A binder for the Agamous-like MADS-box protein AGL1 of seed plants faced a mixed chemical problem. The site combined a β-strand, whose backbone offered hydrogen bonds, with helices bearing both nonpolar and charged side chains. All structures and binding outcomes described here were predicted by computer rather than measured.

Target sequence: MEFPNLDPESSSQKKMGRGKIEIKRIENTTNRQVTFCKRRNGLLKKAYELSVLCDAEVALIVFSSRGRLYEYANNSVRATIERYKKACSDATTPGSVAEANIQFYQQEATKLRRQIRDVQNMNRHILGEALSSLTFKELKNLEGRLEKGICRIRSKKNELLFAEIGFMQKREVELQNDNMYLRAKVSLSA

Starting 65-residue minibinder: QPQIILPIKQPGKKRYAYLDIRKKKPRGGELLPNGRYSFNLPSKDGKPAIFEIDEDMDADLYEVN

Predicted starting complex, target first:
């Protein structure tokens, strides 16, 4: 099961460590954690501004010291990187370990984004959306899967309803017995 | 240290401007003595524009009139 959300909500709750020294360094130097996020966001904004000002195709790949990948492109990160790789291989072979590592991480990011998109598309199809991209055979398969799911849901609903009816029937019998007992006690006291 | 890769393709240019911080030799730009990488890229209007960036992702974009 894949995680459908990649929004890092934990990044919004910064933990200030013990740190009068850290606070002084923040005032005299830039807070490293806050500065990374602010500078990354500023760089993304500048990359966008550059693409607009110069009518340029720009891609930006930032790999944080904590191993997180951040990407931007004004068209497509993949297309821009592919055109760059082709231009580089025509001139020289990319031979540095750094370039190999970057290519590896780019490929991993692309795979993850595809997986997210596939899950999102599947969710849309289950809701009856974006069906124009499906063939007749794919639609037939989707219909069968939905029918099975609906049957299972209906069975569970019936199970819960019958359990509730059973509970109410037992309660009715209990109350009837209580009433009979109390009526008998009233009659005997008379 | 963040790793930064920034390919830039302008219309009508044969080669990409490119920055990989680890290489310290940007293509289509220069490394200044103050440690910033500087790219002189014409705007749509043909006016000079300067994009600067350092290893800490501190970036500036200027249009020169």
């Amino acid at each position: 099961m894949e995680f459908p959300n990649l929004d890092p909500e934990s990044s919004s709750q910064k933990k200030m460590g013990r740190g009068k020294i850290e606070i002084k360094r923040i005032e005299n130097t830039t807070n490293r954690q806050v500065t990374f996020c602010k500078r990354r966001n500023g760089l993304l904004k500048k990359a966008y501004e550059l693409s607009v000002l110069c009518d340029a195709e720009v891609a930006l790949i930032v790999f944080s010291s904590r191993g997180r990948l951040y990407e931007y492109a004004n068209n497509s990160v993949r297309a821009t990187i592919e055109r760059y790789k082709k231009a580089c291989s025509d001139a020289t072979t990319p031979g540095s370990v750094a370039e190999a590592n970057i290519q590896f991480y780019q490929q991993e990011a692309t795979k993850l984004r595809r997986q997210i998109r596939d899950v999102q598309n599947m969710n849309r199809h289950i809701l009856g959306e974006a069906l124009s991209s499906l063939t007749f055979k794919e639609l037939k398969n989707l219909e069968g899967r939905l029918e099975k799911g609906i049957c299972r849901i209906r069975s569970k609903k019936n199970e819960l309803l019958f359990a509730e009816i059973g509970f109410m029937q037992k309660r009715e019998v209990e109350l009837q017995n209580d009433n009979m007992y109390l009526r008998a006690k009233v009659s005997l006291s008379a | 240290q963040p790793q930064i890769i920034l390919p830039i393709k302008q219309p009508g240019k044969k080669r990409y401007a490119y920055l990989d911080i680890r290489k310290k030799k940007p293509r289509g730009g220069e490394l200044l003595p103050n440690g910033r990488y500087s790219f002189n890229l014409p705007s749509k209007d043909g006016k000079p524009a300067i994009f600067e960036i350092d290893e800490d992702m501190d970036a500036d974009l200027y249009e020169v009139n």

Each variant was made from the best design so far, and its changes were kept only where stated. Changed residues belong to the binder, and the residues they touch belong to the target.

## Variant 1: I4N, Q10M, Y18F

I4 grazed target L60 and I61, Q10 grazed C54 and A56, and Y18 rested against Y84. The variant showed greatly reduced predicted binding. The binder lay differently, with F18 against I81 and Y84 but no lasting contact from N4 or M10. No single change could be blamed.

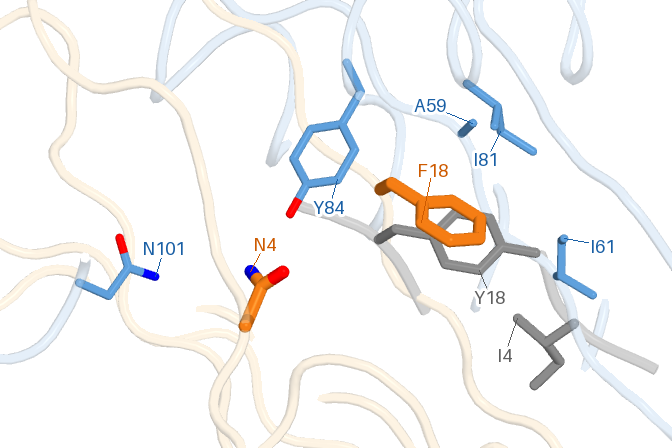
Y18F and I4N (old side chains gray, new orange) near target I61, I81 and Y84 (blue), with the old binder overlaid on the new pose. Throughout, dashed lines are the polar contacts of just the one model drawn; only those that persist from model to model count as bonds in the text.

## Variant 2: I5V, D20A

I5, in the first strand, paired with the backbone of target I61 and touched I102, while D20 had no stable partner. This variant was classified as lowering predicted affinity. In a different pose, V5 met Y84 and A20 paired with A59, suggesting that the original strand pairing had been disturbed.

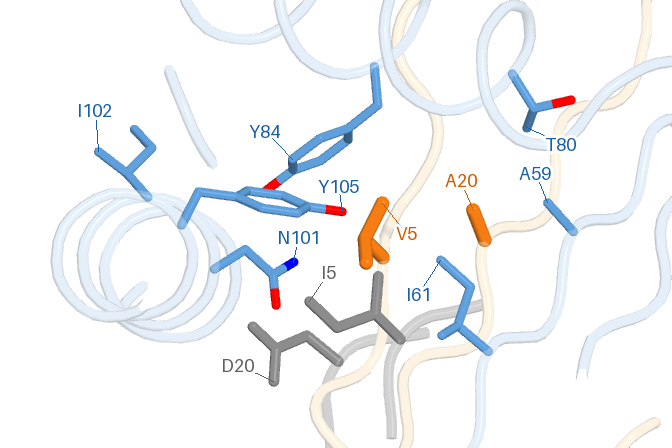
I5V and D20A near target A59, I61, Y84 and I102.

## Variant 3: L41V, M57W

L41 touched target L50, and M57, in the sixth strand, nestled among F36, R39, R40, L43 and V62. The modelled effect on binding was strongly detrimental. No reliable complex emerged. A rigid indole may not have fitted where flexible methionine had, although the shorter valine could also have contributed.

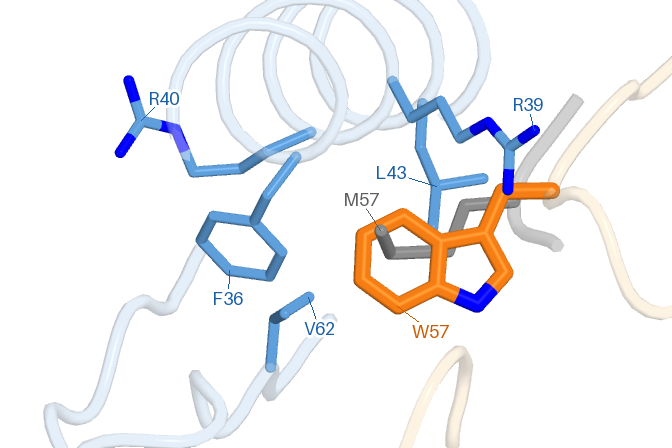
M57W among target F36, R39, R40, L43 and V62.

## Variant 4: I5Y, Y18F, P42E

I5 contacted target I61 and I102, Y18 met Y84, and P42 brushed C54. Together, the changes were predicted to favor binding, and all were kept. Y5 retained its backbone pairing and lay against I61, F63 and A100, while F18 touched Y84 and S96, and E42 remained marginal. The aromatic ring at position 5 plausibly covered more nonpolar surface, though its contribution was not isolated.

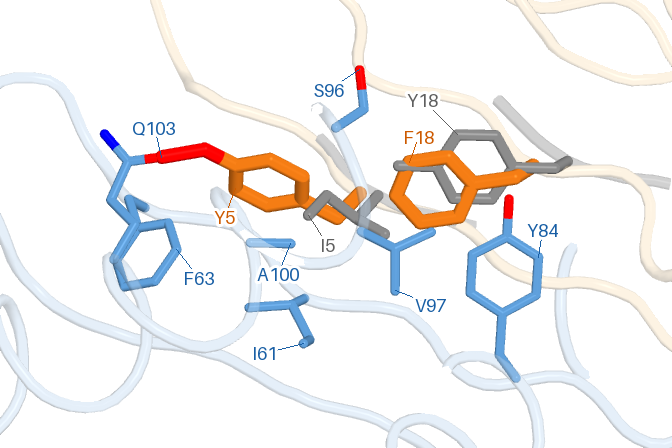
I5Y and Y18F near target I61, F63, Y84, S96 and A100.

## Variant 5: S43F, K44Y

S43 sat against target L53, and K44, in the adjoining loop, hydrogen-bonded to that residue's backbone. The variant showed far weaker computed binding. It could not be placed with confidence, perhaps because two aromatic rings crowded this close approach to the helix.

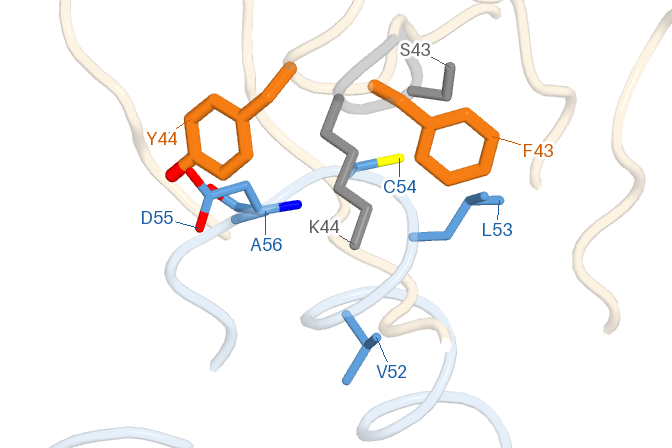
S43F and K44Y, overlaid on the earlier pose, near target L53, C54 and D55.

## Variant 6: Q3S, P7L, R27I

Q3 and P7 paired with target F63 and A59, P7 also touched T80, and R27 skimmed the surface around Y84. The variant was classed as roughly neutral for predicted affinity. In a new pose, S3 paired with E57, while L7 paired with A59 and I61 and touched L43 and L60. One strand alignment had apparently replaced another without net gain.

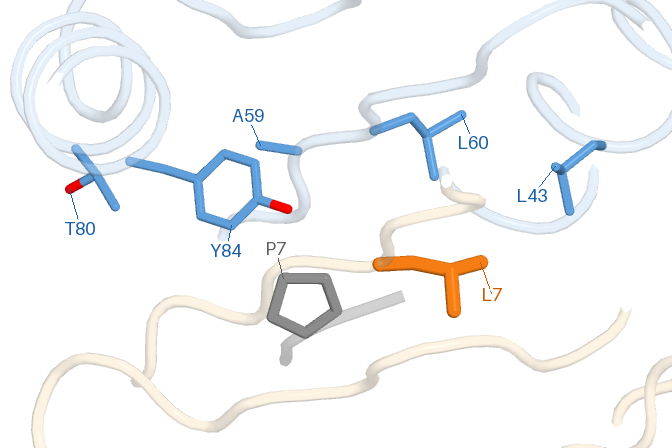
P7L near target L43, A59 and L60.

## Variant 7: K9G, I53V, Y62M

K9 paired with target E57, I53 touched L43, and Y62 grazed L53. The predicted effect on binding was about neutral. The binder shifted, V53 scarcely reached L43, and M62 had no lasting contact. G9 kept the E57 bond, which needs only backbone atoms, possibly explaining why losing lysine was tolerated.

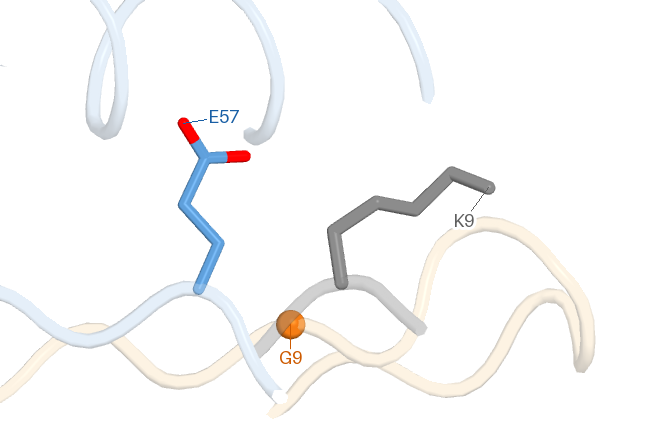
K9G beside target E57.

## Variant 8: K23Q, F51Q

Loop residue K23 touched target S96, and F51, in the fifth strand, covered L50. This pair was computed to be highly unfavorable for binding. No dependable pose was found. Placing a polar amide against leucine was a likely cause, although K23Q was not tested separately.

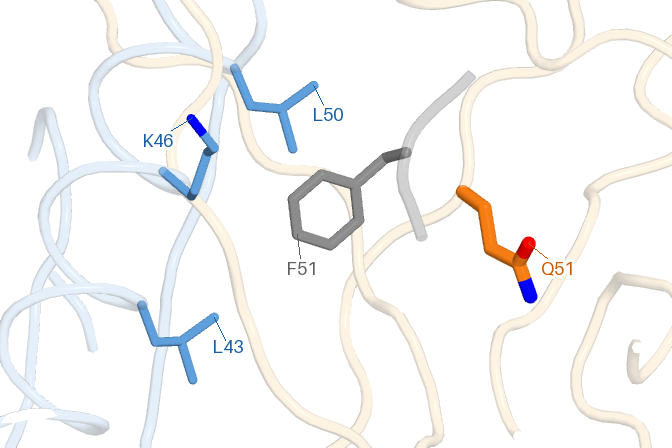
F51Q, overlaid on the earlier pose, near target L43, K46 and L50.

## Variant 9: P11L, F18I

P11 lay against target D55, and F18, in the second strand, against Y84 and S96. The variant showed reduced binding in the prediction. With the binder repositioned, L11 met A87, and I18 met I81 and Y84. Losing either proline's rigidity or the flat aromatic face may have unsettled the earlier arrangement.

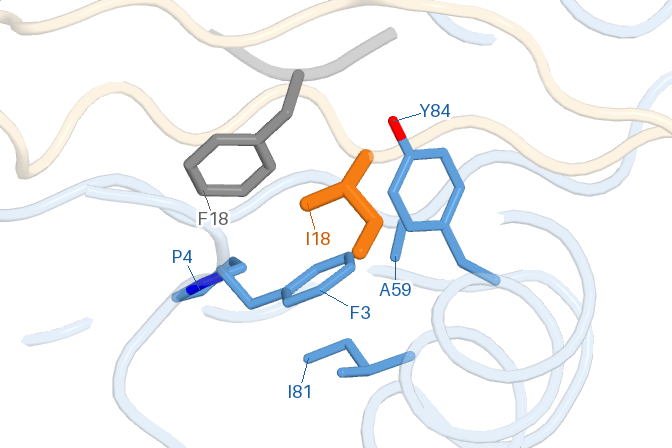
F18I near target I81 and Y84, with the old binder overlaid on the new pose.

## Variant 10: Y5W, A59Q

Y5 fitted against target I61, F63 and A100, and binder A59 touched target K46. The variant was classified as sharply lowering predicted affinity. Its placement was uncertain. Both replacements were larger, so either might have exceeded the available space.

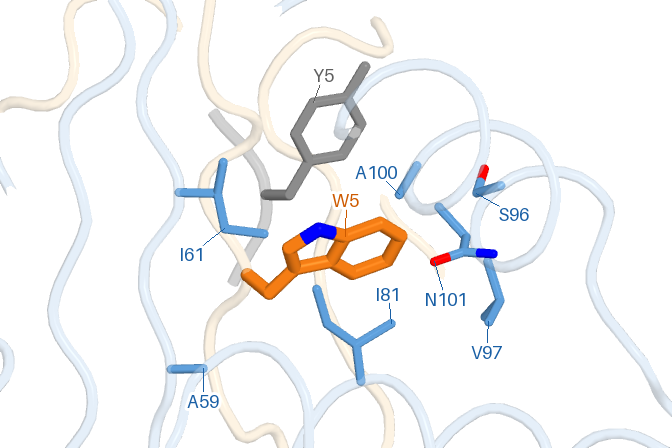
Y5W, overlaid on the earlier pose, near target I61, V97 and A100.

## Variant 11: K9Y, M57D

K9 paired with target E57, while M57 contacted F36, R39, R40 and L43. The expected effect on binding was severely detrimental. In a shifted pose, Y9 kept its pairing and reached R83 and A87. D57 formed a salt bridge with R39 and touched L43, but lost F36 and R40. The charge pair probably could not replace methionine's nonpolar packing.

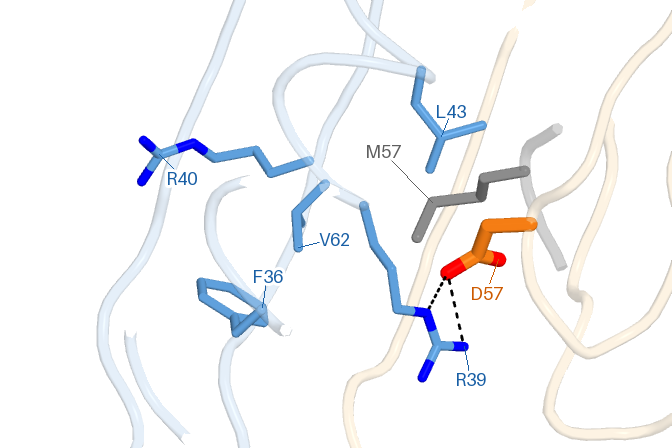
M57D among target F36, R39, R40 and L43.

## Variant 12: P7L, E42P

P7 paired with target A59 and touched T80, while E42 only brushed C54. These changes were predicted to be favorable for binding and were carried forward. L7 kept the pairing and contacted T80, I81 and Y84, binder R27 gained a hydrogen bond to Y84, and the restored P42 remained peripheral. Leucine plausibly filled the space against the helix better, though variant 6 suggested that any benefit depended on accompanying changes.

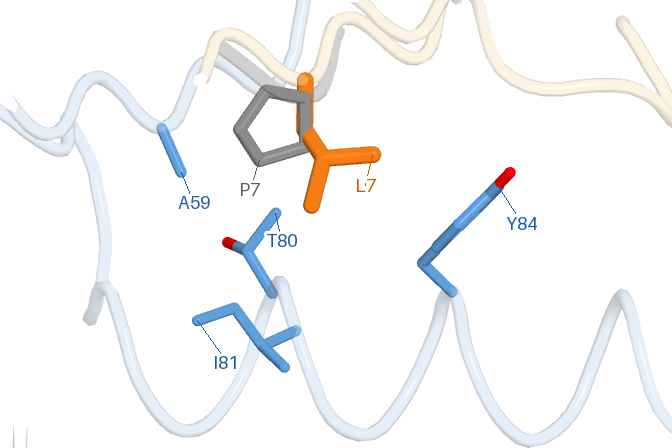
P7L near target A59, T80, I81 and Y84.

## Variant 13: L7D, D58L

L7 lay against target T80, I81 and Y84, whereas D58 had no regular partner. The variant showed much poorer predicted binding. No convincing complex formed in the model, possibly reflecting the cost of burying a carboxylate against a largely nonpolar patch.

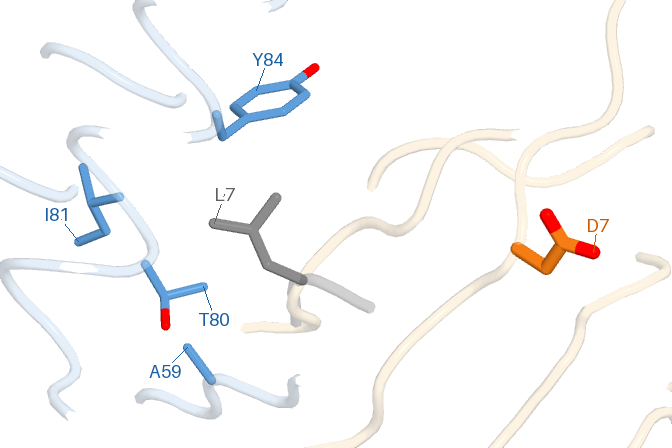
L7D, overlaid on the earlier pose, near target T80, I81 and Y84.

## Variant 14: Y16W, K23V

In the binder's loops, Y16 touched target R83, Y84 and A87, and K23 touched S96. The variant was classified as enhancing predicted affinity and became the best design so far. W16 kept tyrosine's partners and added T80, while V23 made no persistent contact. The broader indole may have covered the helix more fully, although removing lysine could also have helped.

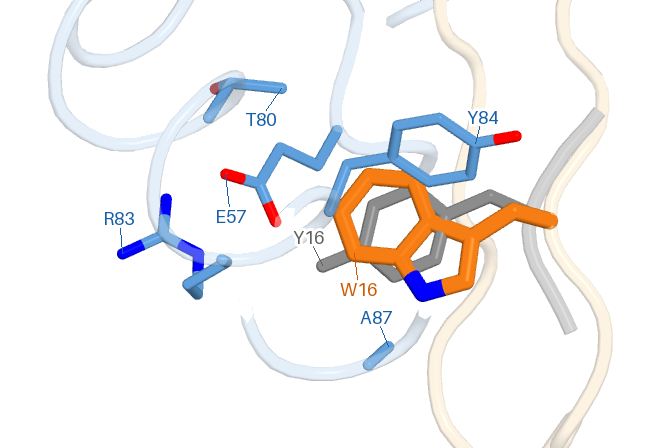
Y16W near target T80, R83, Y84 and A87.

## Variant 15: Q3M, D20Y

Q3 both paired with and leaned against target F63, and D20 lacked a stable contact. The computed effect on binding was strongly detrimental. M3 kept only the backbone bond, and Y20 found no steady partner. As the binder shifted, its Y5 lost target F63, and its F18 and R27 lost Y84, so the damage may have been indirect.

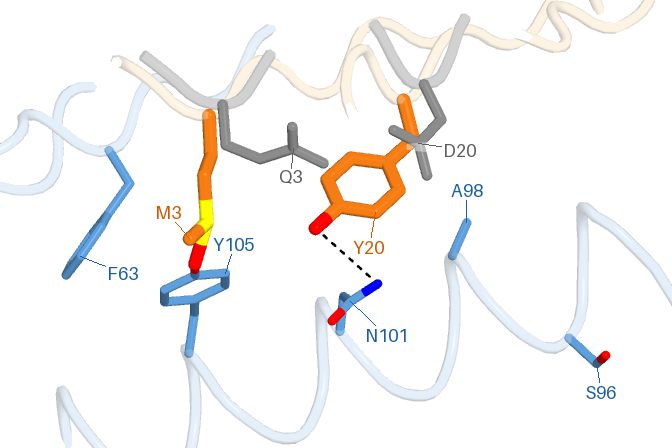
Q3M and D20Y with target F63, S96, N101 and Y105.

## Variant 16: I53V, E63L

I53 touched target L43, and E63, in the sixth strand, grazed target L53. The pair was predicted to be essentially neutral for binding. V53 still reached L43, and L63 settled against L53. The contacts did not explain why this added packing brought no gain.

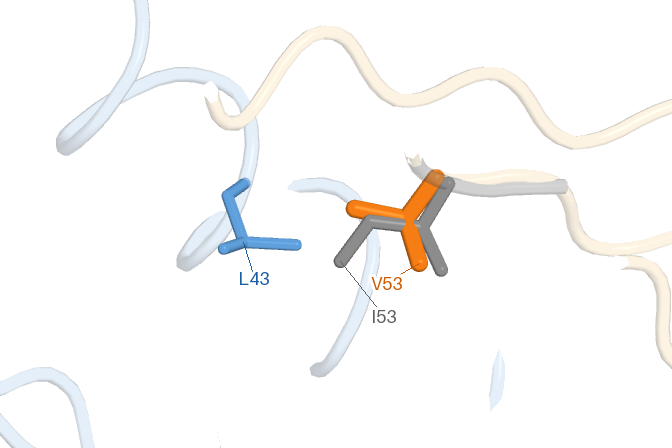
I53V beside target L43.

## Variant 17: D20A, L41K, A49Y

D20 had no lasting partner, L41 lightly touched target L50 and C54, and A49 skimmed L53 and C54. The variant showed greatly diminished modelled binding. Y49 pressed against L53 and C54, K41 hardly reached L53, and A20 stayed unengaged. The pose shifted, separating binder F18 from target Y84. Added charge or bulk beside the nonpolar helix face may have displaced the binder.

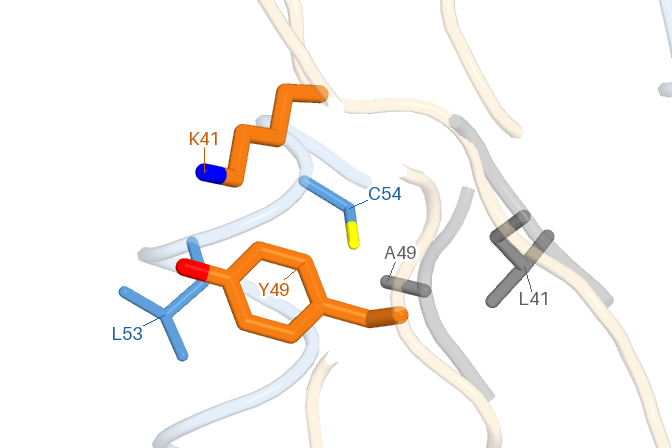
A49Y and L41K near target L53 and C54, with the old binder overlaid on the new pose.

## The preferred interface

Variant 14 was the best design overall, with a confidently modelled interface and far better predicted binding than the start. It carried I5Y, P7L, Y16W, Y18F and K23V.

Final sequence: QPQIYLLIKQPGKKRWAFLDIRVKKPRGGELLPNGRYSFNLPSKDGKPAIFEIDEDMDADLYEVN

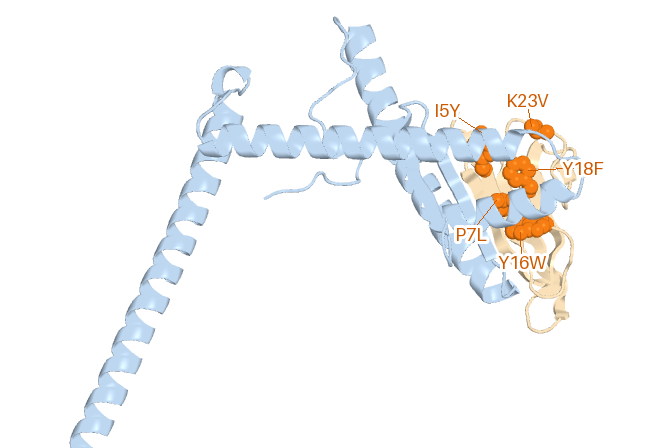
The final complex, with the target pale blue, the binder pale orange and side chains differing from the start as orange spheres.

The predictions favored a binder strand whose positions 3, 5, 7 and 9 paired with the backbones of target F63, I61, A59 and E57. Around it, they preferred tyrosine at 5, which in the final model also hydrogen-bonded to target Q103, and leucine at 7, tryptophan at 16 and phenylalanine at 18, all gathered around target Y84.

Along the target helix from F36 to L53, the favored binder kept flexible, nonpolar methionine at 57, phenylalanine at 51, leucine at 61 and small residues at 43 and 59, while position 53 accepted isoleucine or valine. Because changes always came in combination, individual preferences remained inferences. With that caution, the predictions argued against charge at 7, 41 or 57, a polar residue at 51, tryptophan at 5 or 57, and aromatic bulk at 43, 44 or 49.